Antibody substitutions at the surface of a DDE family transposase

The target is a DDE family transposase from Nitrosomonas, or possibly one domain of it.

Target sequence: MLNTCVLNAIKFRYILMDNWFASQENFEFILKKKKHFIAALKDNRLVALSREDKKQGRFVRISELGLTDKQAVRGWLRGFEQEVLLVRQIFTNKDGSTGWLNLVCSDLTCDGEYAATIYQKWWKVEEFHKSPKSNAGLRNRQPVR

The site combines a strand from Gln71 to Arg74, loops around Leu49, Leu67 and Cys110, and the helical residues Asp53, Leu65, Glu113 and Tyr114. The binder is an antibody Fv.

Starting design: VH: QVQLLESGAELARPGASVKLSCKASGYAFAYNWMQWVRQRPGQGLEWIGAIRPESGTTRYSQKFKGKATLTADTSSSTASMQLSSLASEDSAVYYCARLSNNTGYWGQGTSVTVSS VL: DIQMTQSPSSLSASLGGKVTITCKANQDINKQVAWYQHKPGKGPRLLIYYSYILSSGISSRFSGSGSGRDYSFSISNLEPEDAATYYCLQYYNNLLTFGGGTKLEIK

Co-folded model of the target and the binder:
Amino acid sequence: MLNTCVLNAIKFRYILMDNWFASQENFEFILKKKKHFIAALKDNRLVALSREDKKQGRFVRISELGLTDKQAVRGWLRGFEQEVLLVRQIFTNKDGSTGWLNLVCSDLTCDGEYAATIYQKWWKVEEFHKSPKSNAGLRNRQPVR
Amino acid sequence: QVQLLESGAELARPGASVKLSCKASGYAFAYNWMQWVRQRPGQGLEWIGAIRPESGTTRYSQKFKGKATLTADTSSSTASMQLSSLASEDSAVYYCARLSNNTGYWGQGTSVTVSS
Amino acid sequence: DIQMTQSPSSLSASLGGKVTITCKANQDINKQVAWYQHKPGKGPRLLIYYSYILSSGISSRFSGSGSGRDYSFSISNLEPEDAATYYCLQYYNNLLTFGGGTKLEIK
Repeated sequence: MLNTCVLNAIKFRYILMDNWFASQENFEFILKKKKHFIAALKDNRLVALSREDKKQGRFVRISELGLTDKQAVRGWLRGFEQEVLLVRQIFTNKDGSTGWLNLVCSDLTCDGEYAATIYQKWWKVEEFHKSPKSNAGLRNRQPVR
Repeated sequence: QVQLLESGAELARPGASVKLSCKASGYAFAYNWMQWVRQRPGQGLEWIGAIRPESGTTRYSQKFKGKATLTADTSSSTASMQLSSLASEDSAVYYCARLSNNTGYWGQGTSVTVSS
Repeated sequence: DIQMTQSPSSLSASLGGKVTITCKANQDINKQVAWYQHKPGKGPRLLIYYSYILSSGISSRFSGSGSGRDYSFSISNLEPEDAATYYCLQYYNNLLTFGGGTKLEIK
């Protein structure tokens, strides 16, 4: 279990983004600043599971990977040069229905459980302190149009 | 470069226990599942279980529940498997492995021999 | 636990030929199958993952296909070093399962 000091150090290493800000340009900027990112992605974001598939333009939607809860795979986003960790987090809504979140993490030294934990804890803290959380559709937004 | 160095061969009597170790380097040990696999003489590969070192969370094949106990020490980057109540069918080569969708790194294997 | 039924259990084939090995899961595993080569005295070597994707540095003589419950693995233009035991591995549910293995001999 991570404590507050460890979470703060991890937070300083990671820039967390919803799908609205999950662009190639923002990813490249963060990496240039020697930091990592964890971002939410829409279900239709295009990914490749091998460098050859990326090179040949053979992409699939991240939702089509069939990842189970907190399962992670390594792959590539279309238009982005670095290998990333692709993660699915599955949760139960108040009404008993199942929801999910697709995450991308630039830190290949961790697993999907770690990336999901950091993302969930950071958003809980931000939601508590931010005045207007009216952008509550963050995880349901389509990425770029 | 990922390296998994397993402990040396073990000789044990029936009913005894042994503890095998696997020292990892070249990746973030705490945040990656470590798998354990065995191969009995003349048999195929059998998955035993896995541990996530940071949390100590384990998963076991149904066959090995009660037989294998997985632990990990993140300060030494060492995963361990204890095999209890050894019987002749537990004589095998035991591997630790780090497996992802596009990589597979294996230790060299540790031979365990159970004889009366 | 997900079960993987691999066949055949052994094969003998000639140099330059082609062999095909199959694995069937007892449920849909969404292409989350890997194929490993295992030679005596060496650790297993990853050849194929996600049903069809060739691992880095692996010859294109190896190939894989399949979806749902049914998966195939082939080696074309057989060479002497292909003599080994081959395994499928499912990794869909975080509870791994190896197939029973296929021993390939080159005559």

H: and L: mark its heavy and light chains, each numbered sequentially, and unprefixed residues belong to the target. All structures, and all verdicts on whether binding rises, falls or holds, are computed rather than measured. Each variant is made from the running best and compared with it.

What does H:Asn32Asp do in CDR-H1?

Prediction: The variant ranks far lower and has no reliable pose. H:Asn32 hydrogen-bonds to the backbone of Thr109. Aspartate has a similar shape but is charged and cannot donate a side-chain hydrogen bond, so it probably suits this loop poorly.

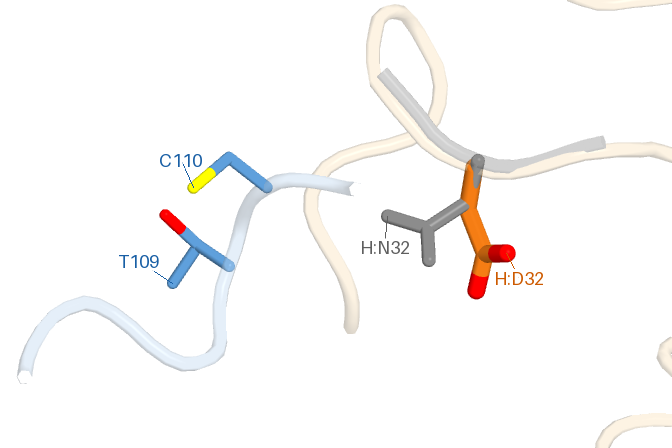
H:Asn32Asp is overlaid on the earlier pose near Thr109 and Cys110, with the old side chain gray, the new one orange and target residues blue. Here and below, any dashes link polar atoms that lie close in one sampled model; the discussion ignores those that don't recur across predictions.

How does L:Tyr50Ala fare in CDR-L2?

Prediction: The modelled interface deteriorates sharply, leaving the placement uncertain. The tyrosine ring rests against Leu49, and a methyl group is probably too small to cover that hydrophobic side chain.

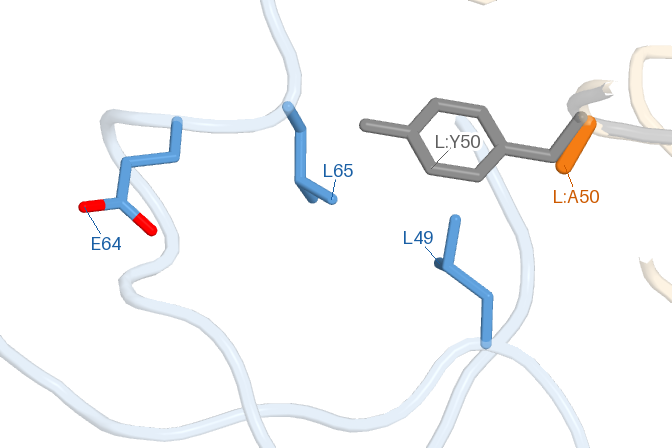
L:Tyr50Ala is superimposed on the earlier pose beside Leu49, Glu64 and Leu65.

What comes of pairing H:Arg52Tyr in CDR-H2 with H:Asn101Ile in CDR-H3?

Prediction: The pair is predicted to be very damaging, and no dependable complex emerges. H:Arg52 forms salt bridges with Asp111 and Glu113, while H:Asn101 lies against Val73 and hydrogen-bonds to the Arg74 backbone. The substitutions remove a charge and an amide together, so neither can be blamed individually.

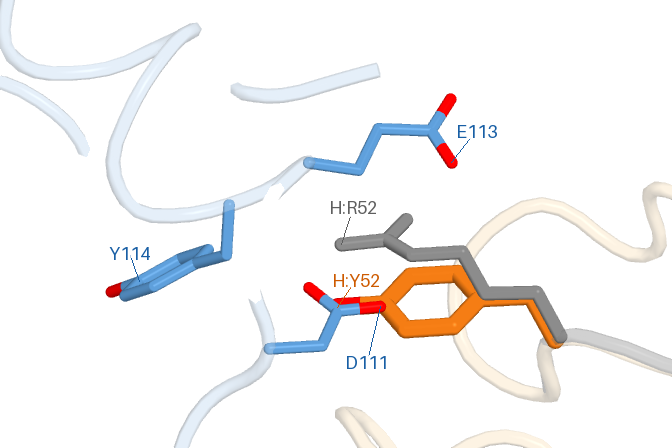
H:Arg52Tyr is placed on the earlier pose with Asp111, Glu113 and Tyr114.

How does CDR-H3 respond to H:Asn102Leu?

Prediction: There is a large predicted loss, with no trustworthy pose. H:Asn102 leans on Arg74 and hydrogen-bonds to Glu83. A purely nonpolar side chain may be ill suited to these charged neighbors.

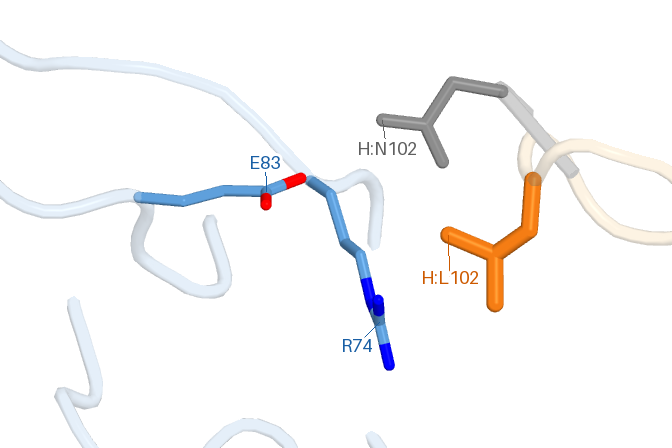
H:Asn102Leu is overlaid on the earlier pose next to Arg74 and Glu83.

What happens when H:Tyr31His in CDR-H1 accompanies H:Arg52Tyr?

Prediction: The variant ranks higher and becomes the running best. Histidine keeps the old ring's packing against Cys110 and Tyr114, along with the backbone hydrogen bond to Asp111. H:Tyr52 gives up the salt bridges but still touches Glu113.

Nearby, H:Asn32 gains packing on Cys110 and a bond to the Asp111 backbone, and the H:Trp33 backbone bonds to Asp111. CDR-H3 loses its hydrogen bonds to Arg74 and Glu83. A closer fit of CDR-H1 may outweigh these losses, though credit belongs to the pair. The salt bridges appear dispensable.

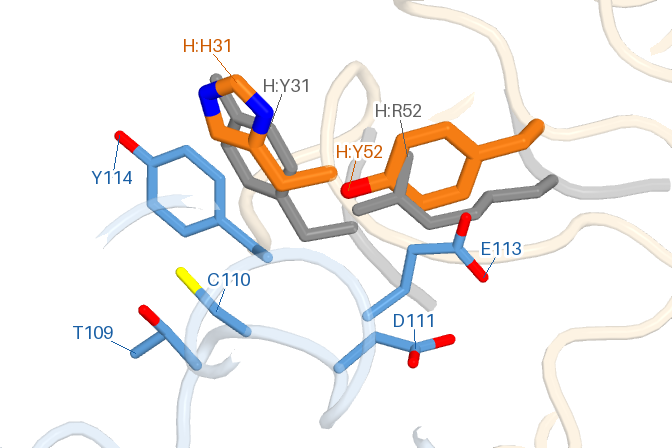
H:Tyr31His and H:Arg52Tyr are shown with Thr109, Cys110, Asp111, Glu113 and Tyr114.

What does H:Asn101Ile do by itself on this background?

Prediction: Predicted affinity decreases steeply, and the binder's position is unresolved. In the running best, H:Asn101 now touches Leu85 and hydrogen-bonds to the Cys110 backbone. Isoleucine cannot supply that bond, which may matter in this particular arrangement of the loop.

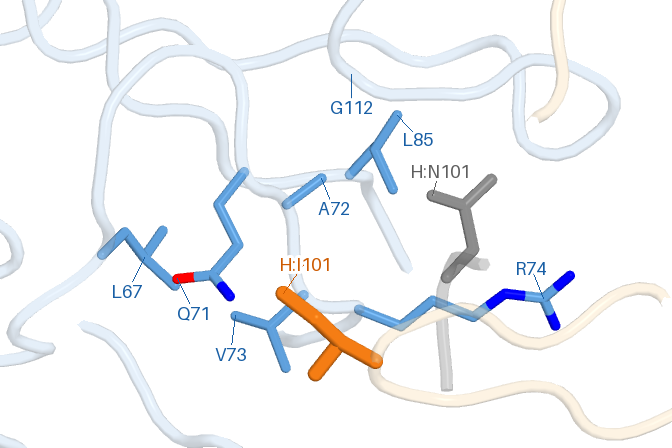
H:Asn101Ile is laid onto the earlier pose among Leu67, Gln71, Ala72, Val73, Arg74, Leu85 and Gly112.

How does L:Tyr50Trp perform together with L:Tyr91Val in CDR-L3?

Prediction: The modelled interface improves greatly, and both substitutions enter the running best. L:Tyr50 touches Leu49 and bonds to the Leu65 backbone, whereas tryptophan spreads across Leu49, Leu65, Leu67 and Val73. L:Val91 keeps the hydrogen bond to Gln71, which comes from the antibody's backbone and needs no ring.

Elsewhere, H:Tyr52 gains a bond to the Tyr114 backbone and H:Trp33 loses contact with Glu113. Broader coverage of the hydrophobic patch is a plausible explanation, although neither substitution is tested alone.

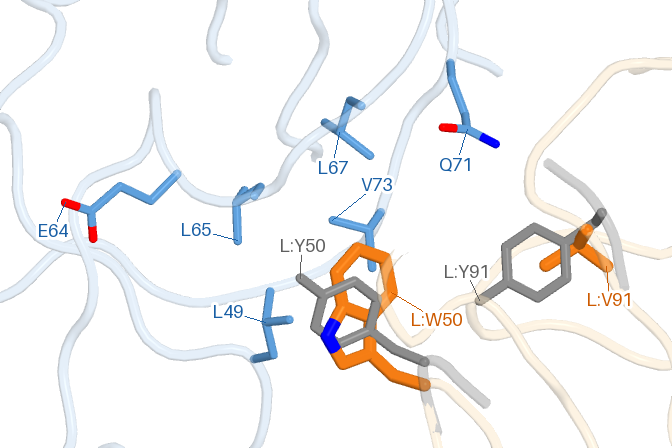
L:Tyr50Trp and L:Tyr91Val appear with Leu49, Glu64, Leu65, Leu67, Gln71 and Val73.

What is the effect of H:Tyr27Ser with H:Ala28Pro in CDR-H1?

Prediction: This variant ranks much lower. H:Tyr27 only grazes Thr109, and serine makes no lasting contact. Proline preserves the packing of H:Ala28 against Thr109 but loses the backbone hydrogen bond, plausibly because it has no amide hydrogen. The bonds from H:Asn32 to Asp111 and H:Tyr52 to Tyr114 also disappear. This suggests a disturbed loop, to which either substitution could contribute.

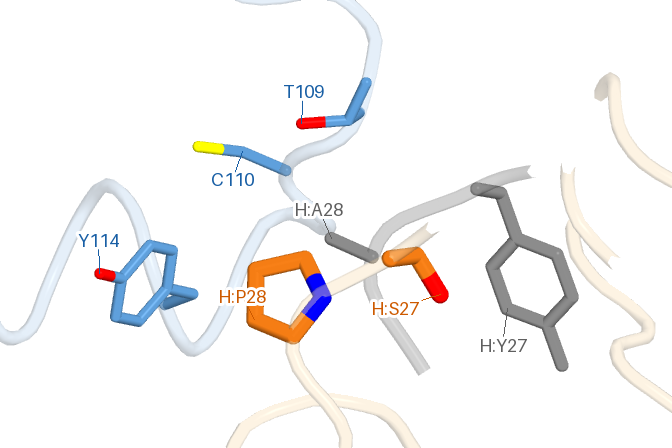
H:Ala28Pro and H:Tyr27Ser are drawn with Thr109, Cys110 and Tyr114.

What follows from H:Asn101Val?

Prediction: It is predicted to be tolerated, ranking about level, and is not carried forward. H:Asn101 now bonds to the Ala72 backbone and touches Val73. Valine drops the bond and packs against Gln71 and Val73.

H:Asn102 gains contact with Val73 and a bond to the Arg74 backbone, and H:Trp33 trades its Asp111 bond for one to Glu113. H:Tyr52 loses its contacts with Glu113 and Tyr114. Gains and losses seem to cancel.

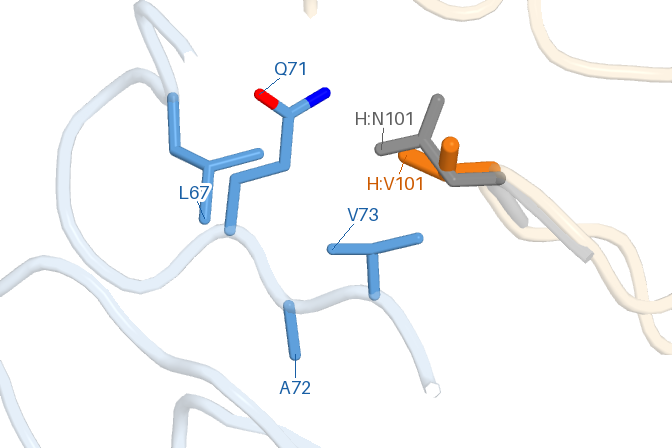
H:Asn101Val is shown beside Leu67, Gln71, Ala72 and Val73.

And what about H:Asn101Phe?

Prediction: Predicted affinity is essentially unchanged, so the running best stands. The ring gives up the Ala72 bond and reaches Leu49, Leu67 and Val73, but L:Trp50 loses Leu67 and Val73. The two aromatic residues may be competing for the same surface. H:Asn102 makes the same gains as with valine, and L:Tyr49 bonds to the Leu49 backbone, while L:Asn30 loses its bond to Gly66.

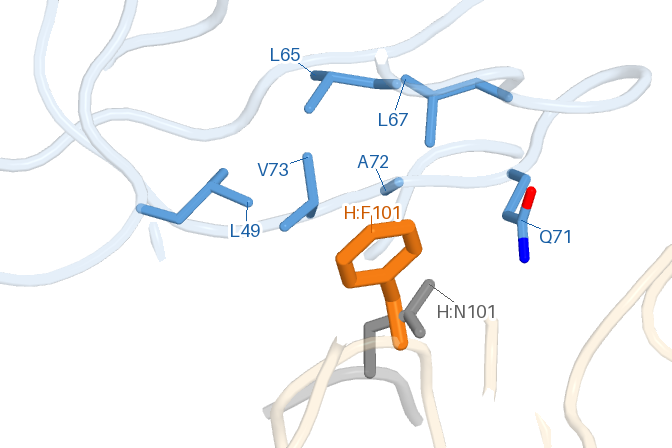
H:Asn101Phe is shown among Leu49, Leu65, Leu67, Gln71, Ala72 and Val73.

How do H:Ala28Arg and the CDR-H2 substitution H:Arg59Ile fare together?

Prediction: They bring a large predicted loss and no credible pose. H:Ala28 lies against Thr109, backbone bonded to backbone, where a long, charged arginine may not fit. H:Arg59 has no persistent target contact, but an indirect effect of replacing it cannot be excluded.

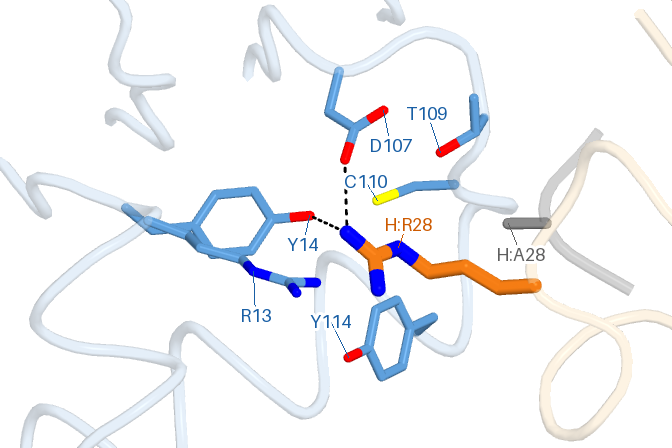
H:Ala28Arg is drawn with Arg13, Tyr14, Asp107, Thr109, Cys110 and Tyr114.

What does H:Asn101Ile do with L:Trp50 and L:Val91 in place?

Prediction: It is predicted to be advantageous and joins the running best. Isoleucine exchanges the Ala72 bond for packing against Gln71 and Val73. H:Trp33 gains a bond to Glu113, H:Tyr52 bonds to Asp111, and H:Asn102 meets Val73. Meanwhile, H:Asn32 and H:Trp33 lose bonds to Asp111, and L:Trp50 leaves Leu67.

Isoleucine touches the same residues as valine, so its extra carbon may simply fill the space better. Since the same substitution ranks far lower before the light-chain changes, its value appears to depend on its surroundings.

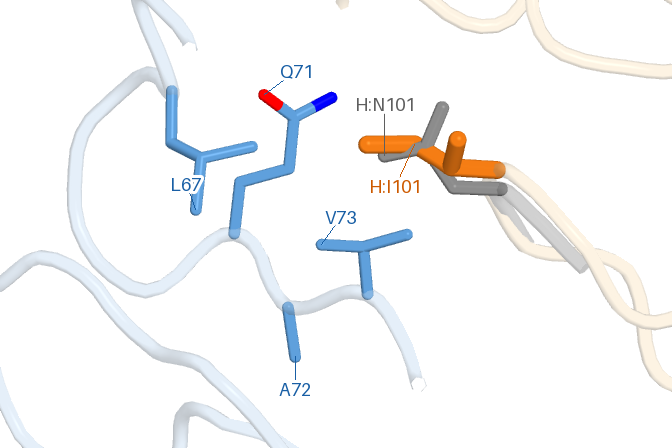
H:Asn101Ile is shown with Leu67, Gln71, Ala72 and Val73.

What results from H:Ile101Leu combined with L:Asn30Asp in CDR-L1?

Prediction: The modelled interface deteriorates severely, with no convincing pose. H:Ile101 fits against Gln71 and Val73, and leucine branches differently. L:Asn30 bonds to the backbones of Leu65 and Gly66, whose carbonyl oxygens would be poor partners for aspartate. Either change could be responsible.

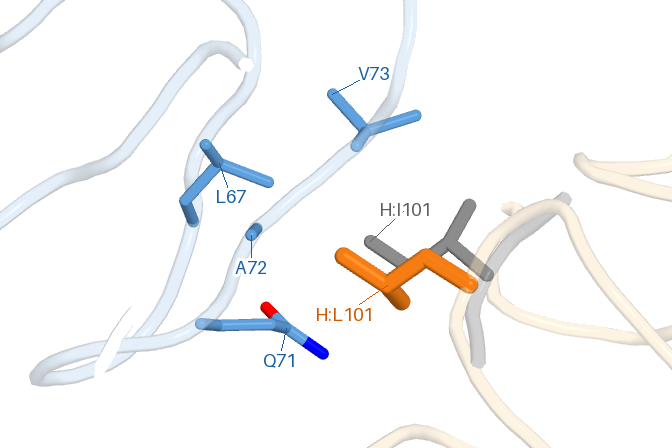
H:Ile101Leu is superimposed on the earlier pose near Leu67, Gln71, Ala72 and Val73.

How does CDR-L3 respond to L:Tyr92Asp?

Prediction: The substitution is predicted to be highly damaging, and the complex cannot be placed reliably. The tyrosine covers Thr68. A short carboxylate probably loses that packing and is costly to shield from water.

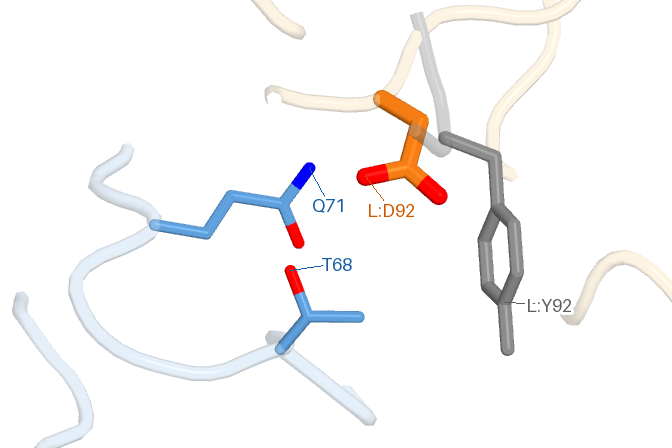
L:Tyr92Asp is overlaid on the earlier pose beside Thr68 and Gln71.

What happens with H:Tyr52Gly plus H:Arg98Gln in CDR-H3?

Prediction: The variant ranks lower. H:Tyr52 bonds to Asp111 and rests on Glu113, H:Arg98 brushes Leu108, Thr109 and Cys110, and neither replacement keeps a stable contact. H:Asn32 and H:Trp33 regain their Asp111 bonds, while H:Ala28 loses contact with Cys110. The missing tyrosine is a likely cause, but the pairing leaves this unproven.

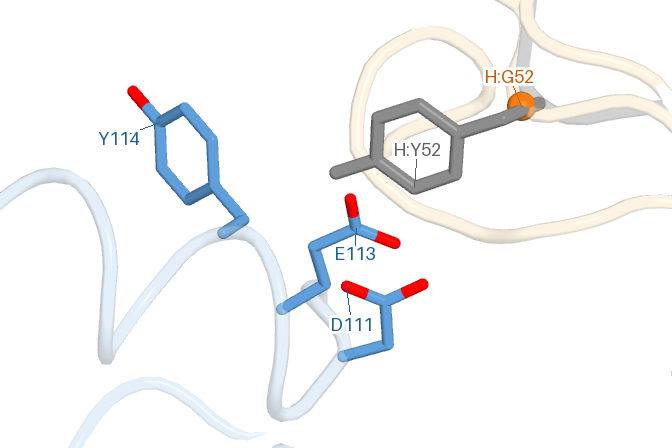
H:Tyr52Gly is shown with Asp111, Glu113 and Tyr114.

The overall best design carries H:Tyr31His, H:Arg52Tyr, H:Asn101Ile, L:Tyr50Trp and L:Tyr91Val. It ranks far above the start, with a confidently modelled interface.

Final design: VH: QVQLLESGAELARPGASVKLSCKASGYAFAHNWMQWVRQRPGQGLEWIGAIYPESGTTRYSQKFKGKATLTADTSSSTASMQLSSLASEDSAVYYCARLSINTGYWGQGTSVTVSS VL: DIQMTQSPSSLSASLGGKVTITCKANQDINKQVAWYQHKPGKGPRLLIYWSYILSSGISSRFSGSGSGRDYSFSISNLEPEDAATYYCLQVYNNLLTFGGGTKLEIK

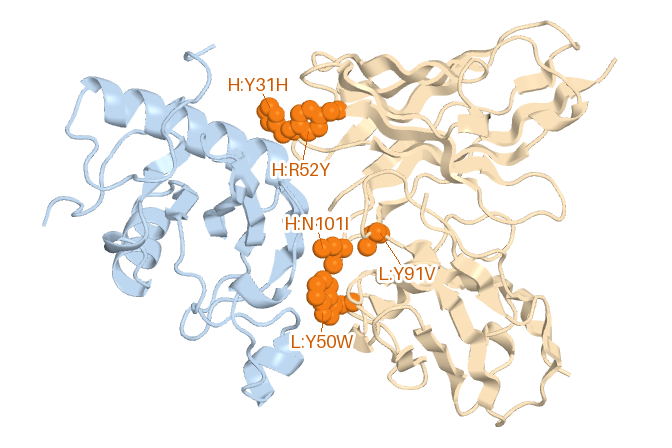
The whole final complex shows the target in pale blue, the binder in pale orange and side chains that differ from the start as orange spheres.

What does this target want from a binder?

The predictions favor hydrophobic coverage of Leu49, Leu65 and Val73. That means a large aromatic at L:50, best as tryptophan paired with L:Val91, and isoleucine at H:101 once that pair is present. Valine or phenylalanine at H:101 only matches asparagine. L:Tyr92 is favored over Thr68.

Along Thr109 to Tyr114, the predictions favor close hydrogen bonding, with a small H:Ala28, a neutral H:Asn32, and H:His31 paired with H:Tyr52. Salt bridges to this acidic stretch appear unnecessary. The best model also keeps the amides of H:Asn102 at Arg74, L:Asn30 at Leu65 and Gly66, and L:Gln32 at Gln71.

They argue against aspartate at H:32 or L:92, alanine at L:50 and leucine at H:102. Proline or arginine at H:28, glycine at H:52, leucine at H:101 and aspartate at L:30 also warrant caution, though each is seen only alongside another substitution.